A leucine exposed on a β-strand sits at the center of the binding site on the alkaline proteinase inhibitor of Photorhabdus laumondii subsp. laumondii, with a valine nearby and mostly polar residues around it. The binder is a nanobody, and both chains are numbered sequentially rather than by an antibody scheme.

Target sequence: SSLVLPHASELKGVWQLSDKHQQCDVLLTDHPLPEGSIWSLNGDNDCLAYMFGEVPAGWRPTPDGLTITDEQGSGLAFFAHEPDGWFARFADGRELMIKPNKTSKKNE

Starting nanobody: QLQLVESGGGLVQAGGSMRLSCAASRNIGGYNMGWHRQAPGKQRELVAKIFFRNTEYADSVKGRFTISRDNTKNTVYLQMNSLKVEDTAVYYCAAWDVLDRGWYWGQGTQVTVSS

In silico complex, binder last:
């Protein structure tokens, strides 16, 4: 199938980020950061630092996925969209997953 | 719209403890939740706030007050220990909607600390 680049407004909301051991809630917003190429995020700073090695500052949609970024817009992790969630896989063997937190109907 | 209802206020002696509750009408995961207070003749001031597990406190209450949340009950709490007469105020639960950039306020609950 073709690559799809979603709008930030289509992905915004509360998401659950997880690895094998723990979960973090994160809010992906559609509020642009000054760089203009990324949007802001919020979450549990300690948990996010555990997941990414630093507290991420932003995110952006990417073809068939989404990317979590640092303050300068450099990618910390690319999450590829799959049927069961969105997955980032690292050279050290770690895997992270992100998916919308709970069904949209209950939170909308 | 998000509705917030405070409870738990009342009269307490100095040195005592009290816990306030704030029940939200729906899931609070996307809201920066907080407690503010207003004493007679003074401006409303932030007491404590919580967003996910990140907390902040006013200097005047650090070490004595603890904010917490129970997402399964859509409820935010303020545990107030070592209360002082200066803590007497109407306490308001507030929610900041980060996505839509708007405030929601509860009706307030009176806390009176007697010496």

At the outset, CDR2 lies against the target's strand residues Asp25 to Leu27 and the stretch from Asn42 to Asn45. CDR3 shares the central Leu27 and extends to the target's loop residues Thr29 and His31. Each trial makes substitutions in the best design so far, called the reference. All structures and outcomes are computed, with nothing measured in a laboratory.

## Trial 1: Two charged residues

Arg53Gly removes a CDR2 side chain that rests on target Asp44, while Asp97Glu lengthens a CDR3 residue with no steady target contact. The variant ranks worse, and the starting design remains the reference. The calculation cannot place this nanobody reliably, so contacts offer no explanation.

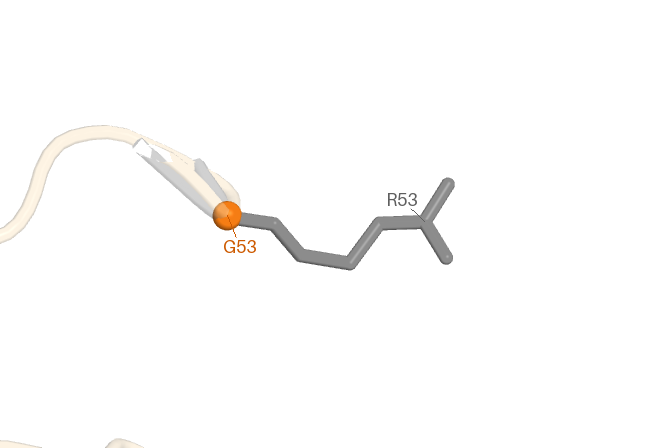
Arg53Gly, with the old binder overlaid on the new pose and no target residue near enough to draw; close-ups show old side chains in gray, new ones in orange and target residues in blue. Here and below, any dashes link polar atoms that lie close in one sampled model; only those that persist from model to model count as bonds in the text.

## Trial 2: A pair in CDR1

Gly29Leu adds a side chain where the binder only grazes target Val14, and Asn32Glu alters a residue with no lasting contact. Predicted affinity rises, and both substitutions enter the reference. Leu29 packs against Val14, whereas Glu32 finds no steady partner. Covering the hydrophobic valine is the likelier source of the gain, although the two effects are not separated.

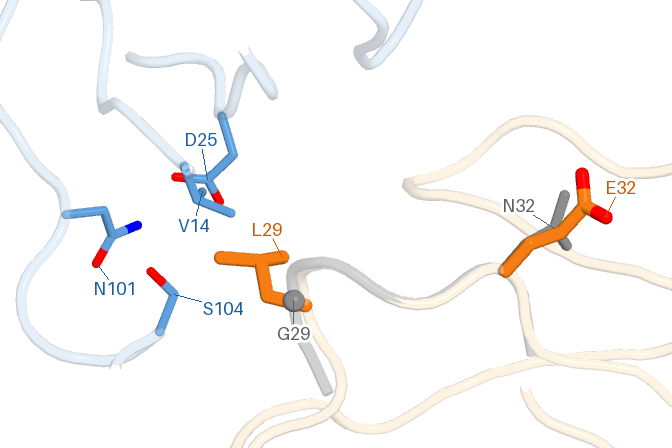
Gly29Leu and Asn32Glu, with target Val14, Asp25, Asn101 and Ser104.

## Trial 3: Positions 29 and 51

Leu29Tyr puts a ring in place of the leucine on target Val14, and Phe51Met replaces a CDR2 ring lying on target Asn42. The calculation favors the pair, which is carried forward. Tyr29 reaches target Asp25 and Ser104 as well as Val14. Met51 only brushes target Leu27, and binder Phe52 loses contact with Val26 and Asn42. Either broader packing at 29 or greater flexibility at 51 could be responsible.

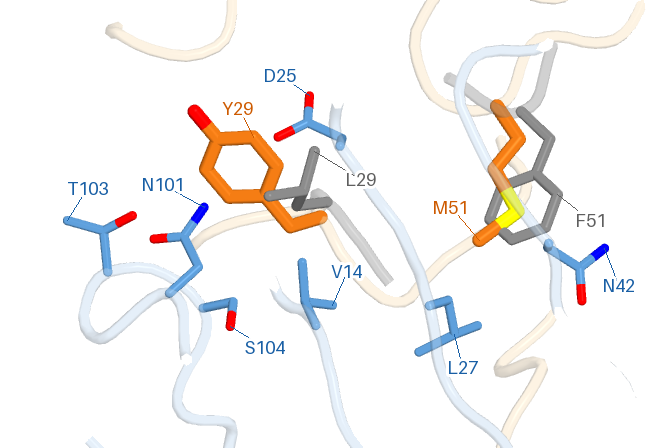
Leu29Tyr and Phe51Met, with target residues including Val14, Asp25, Leu27, Asn42 and Ser104.

## Trial 4: Positions 51 and 97

Met51Phe restores the ring where methionine skims target Leu27. Asp97Glu extends an aspartate that, in this reference, forms a salt bridge with target Lys106. The design ranks worse and is set aside. Phe51 lies against target Leu27 and Asn42, and Glu97 pairs with Lys105 instead. Binder Leu99 loses its contact with Leu27, so disturbed CDR3 packing may contribute.

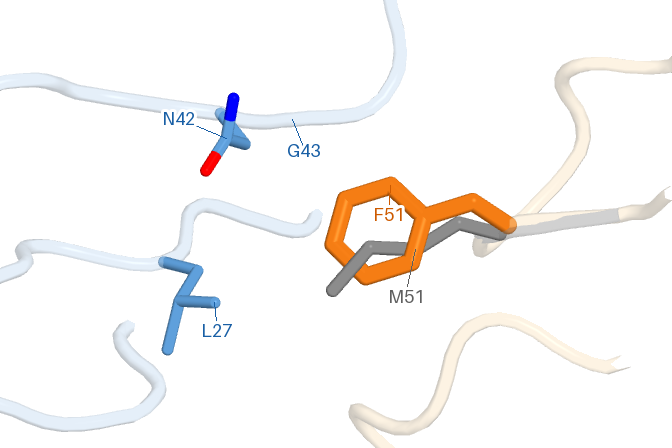
Met51Phe beside target Leu27, Asn42 and Gly43.

## Trial 5: Positions 29 and 53

Tyr29Phe takes the hydroxyl from a ring touching target Val14, Asp25 and Ser104, and Arg53Lys replaces an arginine now salt-bridged to target Asp44. Predicted affinity falls sharply, and neither is kept. Phe29 no longer reaches Ser104, Lys53 touches Asp44 without the salt bridge, and binder Asn27 loses a hydrogen bond to the backbone of target Thr103. These modest changes do not readily explain so large a drop.

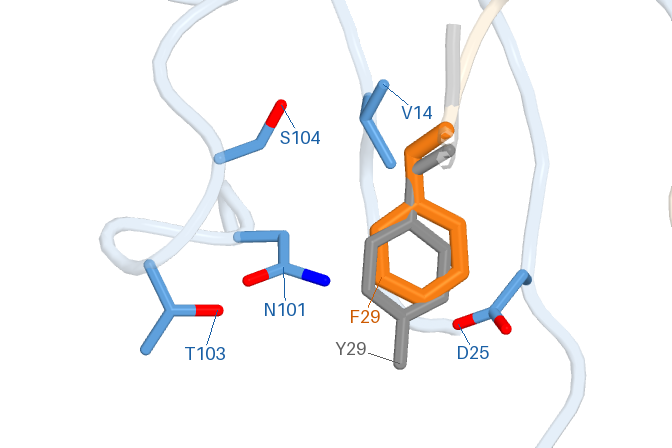
Tyr29Phe, with target Val14, Asp25, Asn101, Thr103 and Ser104.

## Trial 6: Leucine at position 29

Tyr29Leu alone exchanges the ring on target Val14, Asp25 and Ser104 for a branched aliphatic chain. It ranks slightly better and becomes the reference. Leu29 retains Val14 and Asp25, binder Met51 settles on target Asn42, and binder Phe52 regains target Val26. The smaller residue may let CDR2 sit more closely.

This design differs from that of trial 2 only by Phe51Met, so the two successive gains point to methionine as preferable in this background.

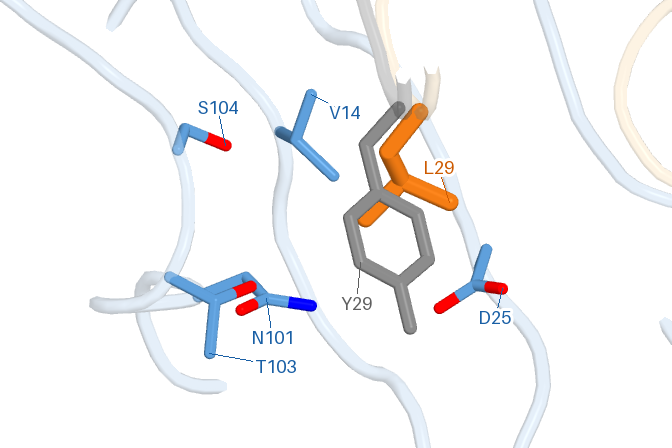
Tyr29Leu, with target Val14, Asp25, Asn101, Thr103 and Ser104.

## Trial 7: The charged pair in a new background

Arg53Gly and Asp97Glu are now applied to a reference in which Arg53 forms a salt bridge with target Asp44 and Asp97 has no stable partner. The ranking is about the same, and the reference stands. Gly53 hardly meets Asp44, Glu97 grazes target Asn107 and Glu108, and binder Arg26 and Tyr31 hydrogen-bond to the backbone of that C-terminal tail. The salt bridge appears dispensable here, and the contrast with trial 1 shows that an outcome can depend on the surrounding sequence.

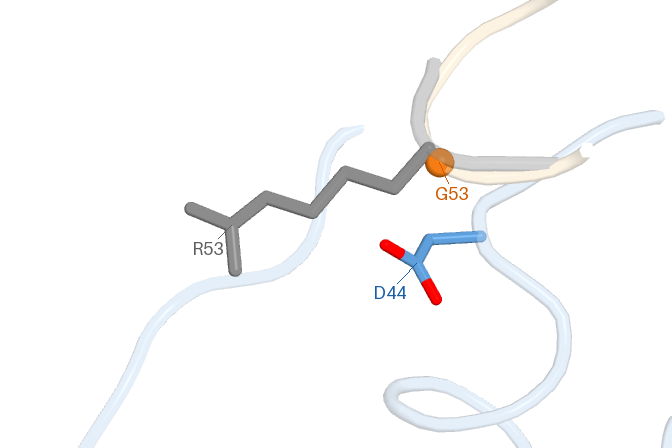
Arg53Gly next to target Asp44.

## Trial 8: Asparagine at position 52

Phe52Asn puts a small amide in place of the CDR2 ring that spans target Asp25, Val26, Leu27, Asn42, Gly43 and Asp44. The calculation strongly disfavors it, and it is dropped. No dependable binding pose emerges. Asparagine probably cannot supply the broad nonpolar face that lies across both target segments.

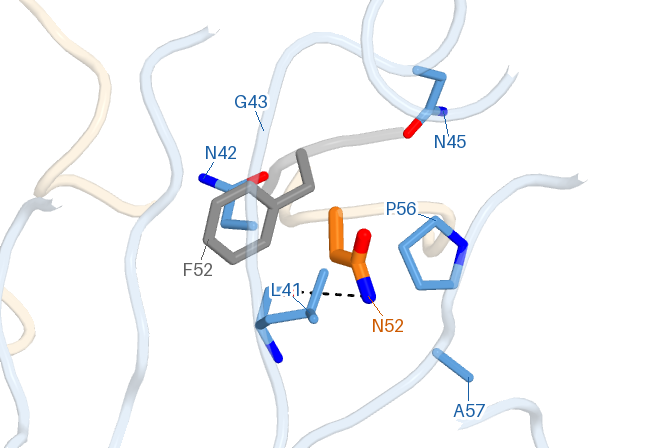
Phe52Asn, with the old binder overlaid on the new pose, near target Leu41, Asn42, Gly43, Asn45, Pro56 and Ala57.

## Trial 9: Positions 26 and 98

Arg26Trp replaces a CDR1 arginine lying against the similarly charged target Lys105, and Val98Gln replaces a CDR3 valine on target Leu27. Predicted affinity is essentially unchanged, so neither is adopted. Trp26 rests on target Lys106, while Gln98 keeps the Leu27 contact and hydrogen-bonds to target Asn42 and, through backbone, His31. The new bonds may only repay the cost of shedding water, or the substitutions may offset each other.

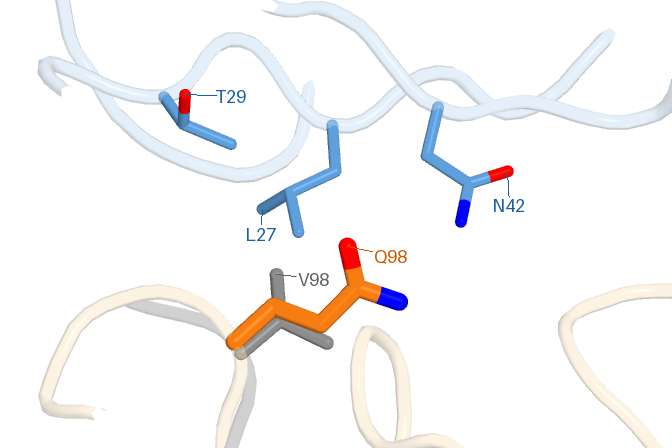
Val98Gln, with target Leu27, Thr29 and Asn42.

## Trial 10: Glutamate at position 97

Asp97Glu on its own adds a methylene to a residue without steady target contact. The variant ranks slightly worse, and aspartate stays. Glu97 also lacks a partner, and the hydrogen bonds gained by binder Arg26 and Asn27 do not explain a loss. A small effect on the shape of CDR3 is possible.

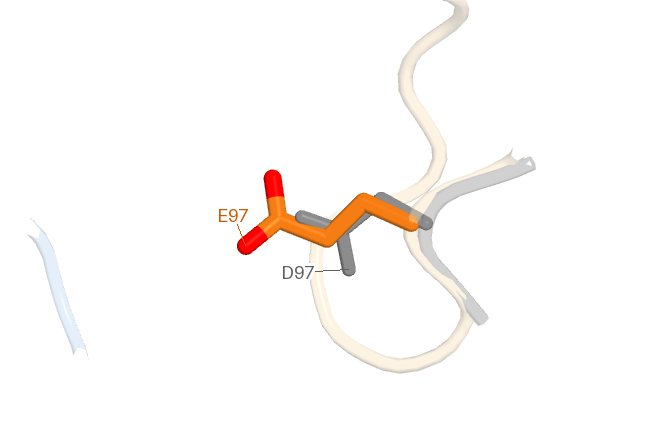
Asp97Glu, with no target residue close enough to draw.

## Trial 11: Histidine at position 99

Leu99His changes the CDR3 residue that packs against target Leu27 and Thr29 and makes a backbone hydrogen bond with target His31. A large fall in predicted affinity follows, and leucine is retained. The variant's placement is too uncertain for contacts to be read. A flat, polar imidazole is presumably a poor match for the aliphatic surface that leucine covers.

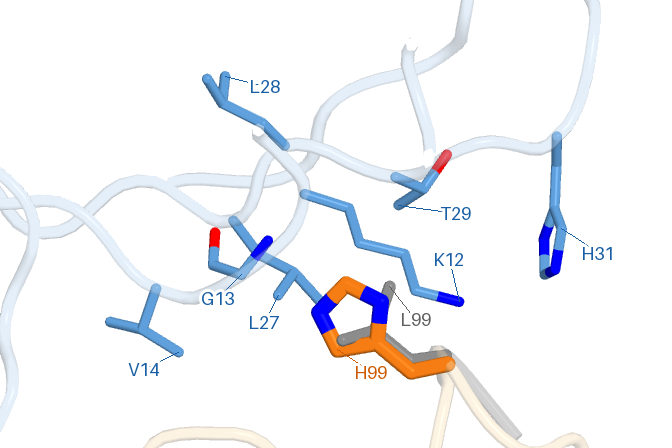
Leu99His, with target residues including Lys12, Val14, Leu27, Thr29 and His31.

## Trial 12: Asparagine at position 99

Leu99Asn replaces the same leucine on target Leu27 and Thr29 with an amide of similar size. It ranks far worse and is discarded. Asn99 touches target Lys12 and Thr29 and hydrogen-bonds to the backbone of Leu28 and Asp30, but leaves Leu27. Binder Asn54 also loses its hold on target Asn45. Together with the histidine result, this suggests that polar contacts cannot replace hydrophobic packing here.

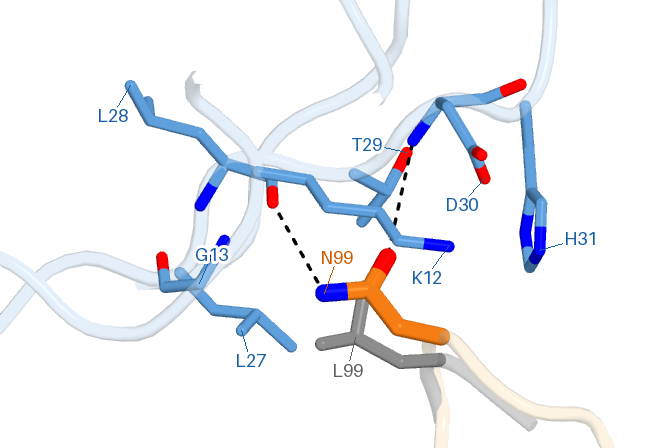
Leu99Asn, with target residues including Lys12, Leu27, Leu28, Thr29 and Asp30.

## Trial 13: Tryptophan at position 30

Gly30Trp introduces an indole where CDR1 lightly touches target Val14 and Leu27. The substitution is disfavored by the calculation, and glycine remains. Trp30 covers both residues and reaches target Ser104, Lys105 and Glu108, while binder Phe52 loses target Val26. The bulk may unsettle the neighboring packing, or the loop may need glycine's backbone freedom.

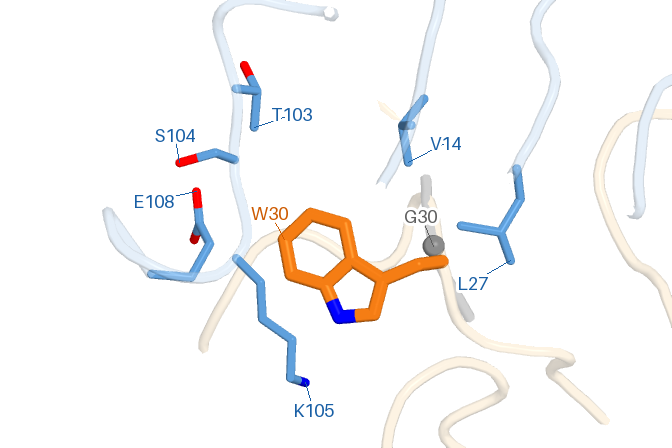
Gly30Trp among target Val14, Leu27, Thr103, Ser104, Lys105 and Glu108.

## Trial 14: Glutamine at position 29

Leu29Gln gives a polar tip to the side chain on target Val14 and Asp25. Predicted affinity falls, leaving the reference in place. Gln29 keeps Val14 and hydrogen-bonds to target Asn101, but gives up Asp25. The bond probably does not compensate for a less hydrophobic cover over the valine.

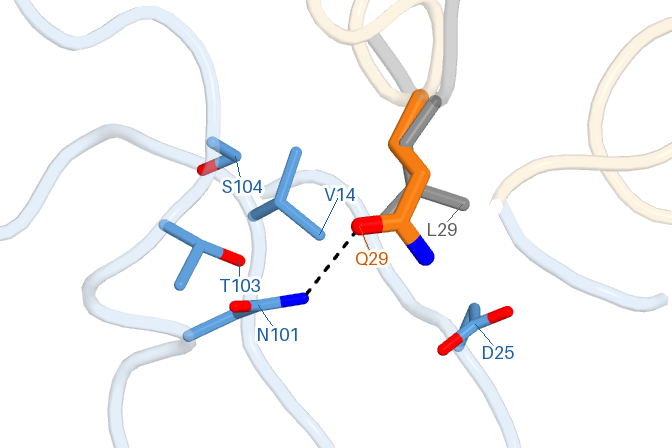
Leu29Gln, with target Val14, Asp25, Asn101, Thr103 and Ser104.

## Trial 15: Threonine at position 101

Arg101Thr shortens a CDR3 side chain that lies against target His31. This design ranks worse, so arginine is kept. Thr101 scarcely reaches the histidine, which suggests that arginine's length and flat guanidinium group are useful at this edge of the site.

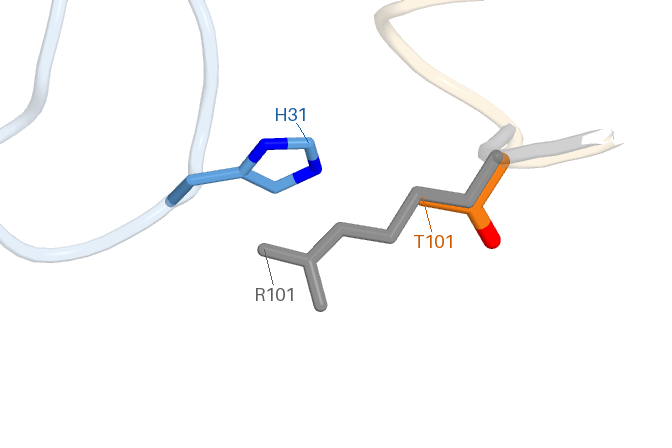
Arg101Thr beside target His31.

## Trial 16: A pair in CDR2

Met51Phe replaces the methionine on target Asn42, and Arg53Gly removes the salt bridge to target Asp44. The calculation shows no clear preference, and the reference is unchanged. Phe51 still contacts Asn42, while Gly53 makes a backbone hydrogen bond with Asp44. Glycine may offset a cost of phenylalanine, but neither effect is isolated here.

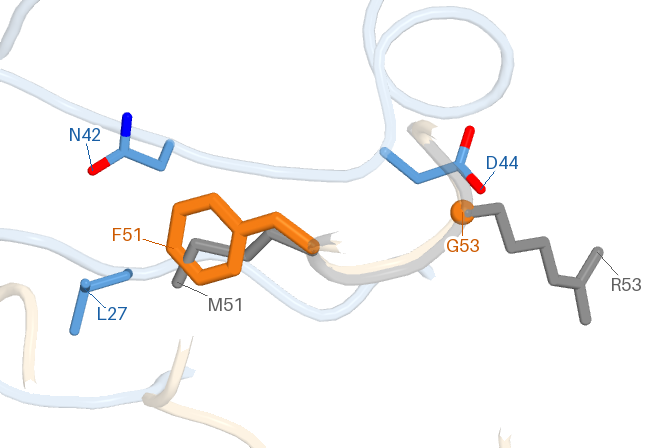
Met51Phe and Arg53Gly, with target Leu27, Asn42 and Asp44.

## The resulting design and what the target favors

The best design is the reference from trial 6, which carries Gly29Leu, Asn32Glu and Phe51Met. It ranks far better than the start, and its interface is predicted with moderate confidence.

Final nanobody: QLQLVESGGGLVQAGGSMRLSCAASRNILGYEMGWHRQAPGKQRELVAKIMFRNTEYADSVKGRFTISRDNTKNTVYLQMNSLKVEDTAVYYCAAWDVLDRGWYWGQGTQVTVSS

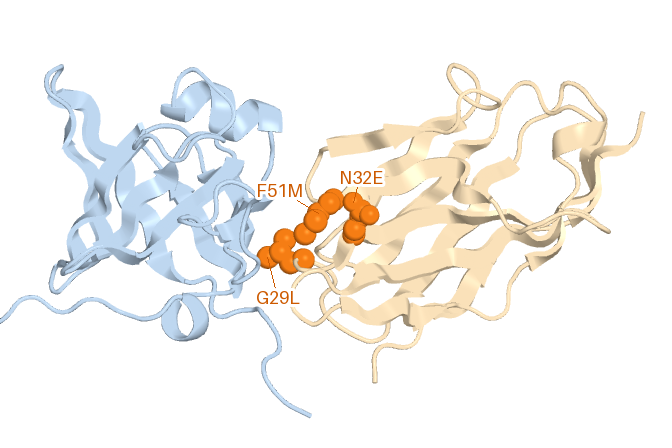
The final complex, with the target in pale blue, the binder in pale orange and the side chains that differ from the start as orange spheres.

The predictions favor a binder that covers the target's strand surface around Leu27 and Val14 with nonpolar side chains. Binder Phe52 and Leu99 appear to carry the interface, the first as a broad aromatic ring and the second as an aliphatic contact on target Leu27 and Thr29. Binder position 29 suits a hydrophobic residue over Val14, with leucine slightly ahead of tyrosine. Around this core, the calculation prefers the binder's small Gly30, its long Arg101 against target His31 and, at least alongside Arg53, a flexible Met51. Positions 26, 53 and 98 tolerate change in some combinations, though none is varied alone.

The substitutions to avoid, according to the predictions, are polar replacements at 52 and 99, glutamine at 29, tryptophan at 30, threonine at 101, the combination of Phe29 with Lys53 and, more mildly, glutamate at 97. Extra hydrogen bonds and contacts with the target's C-terminal tail do not reliably raise predicted affinity, so preserving the central hydrophobic packing comes first.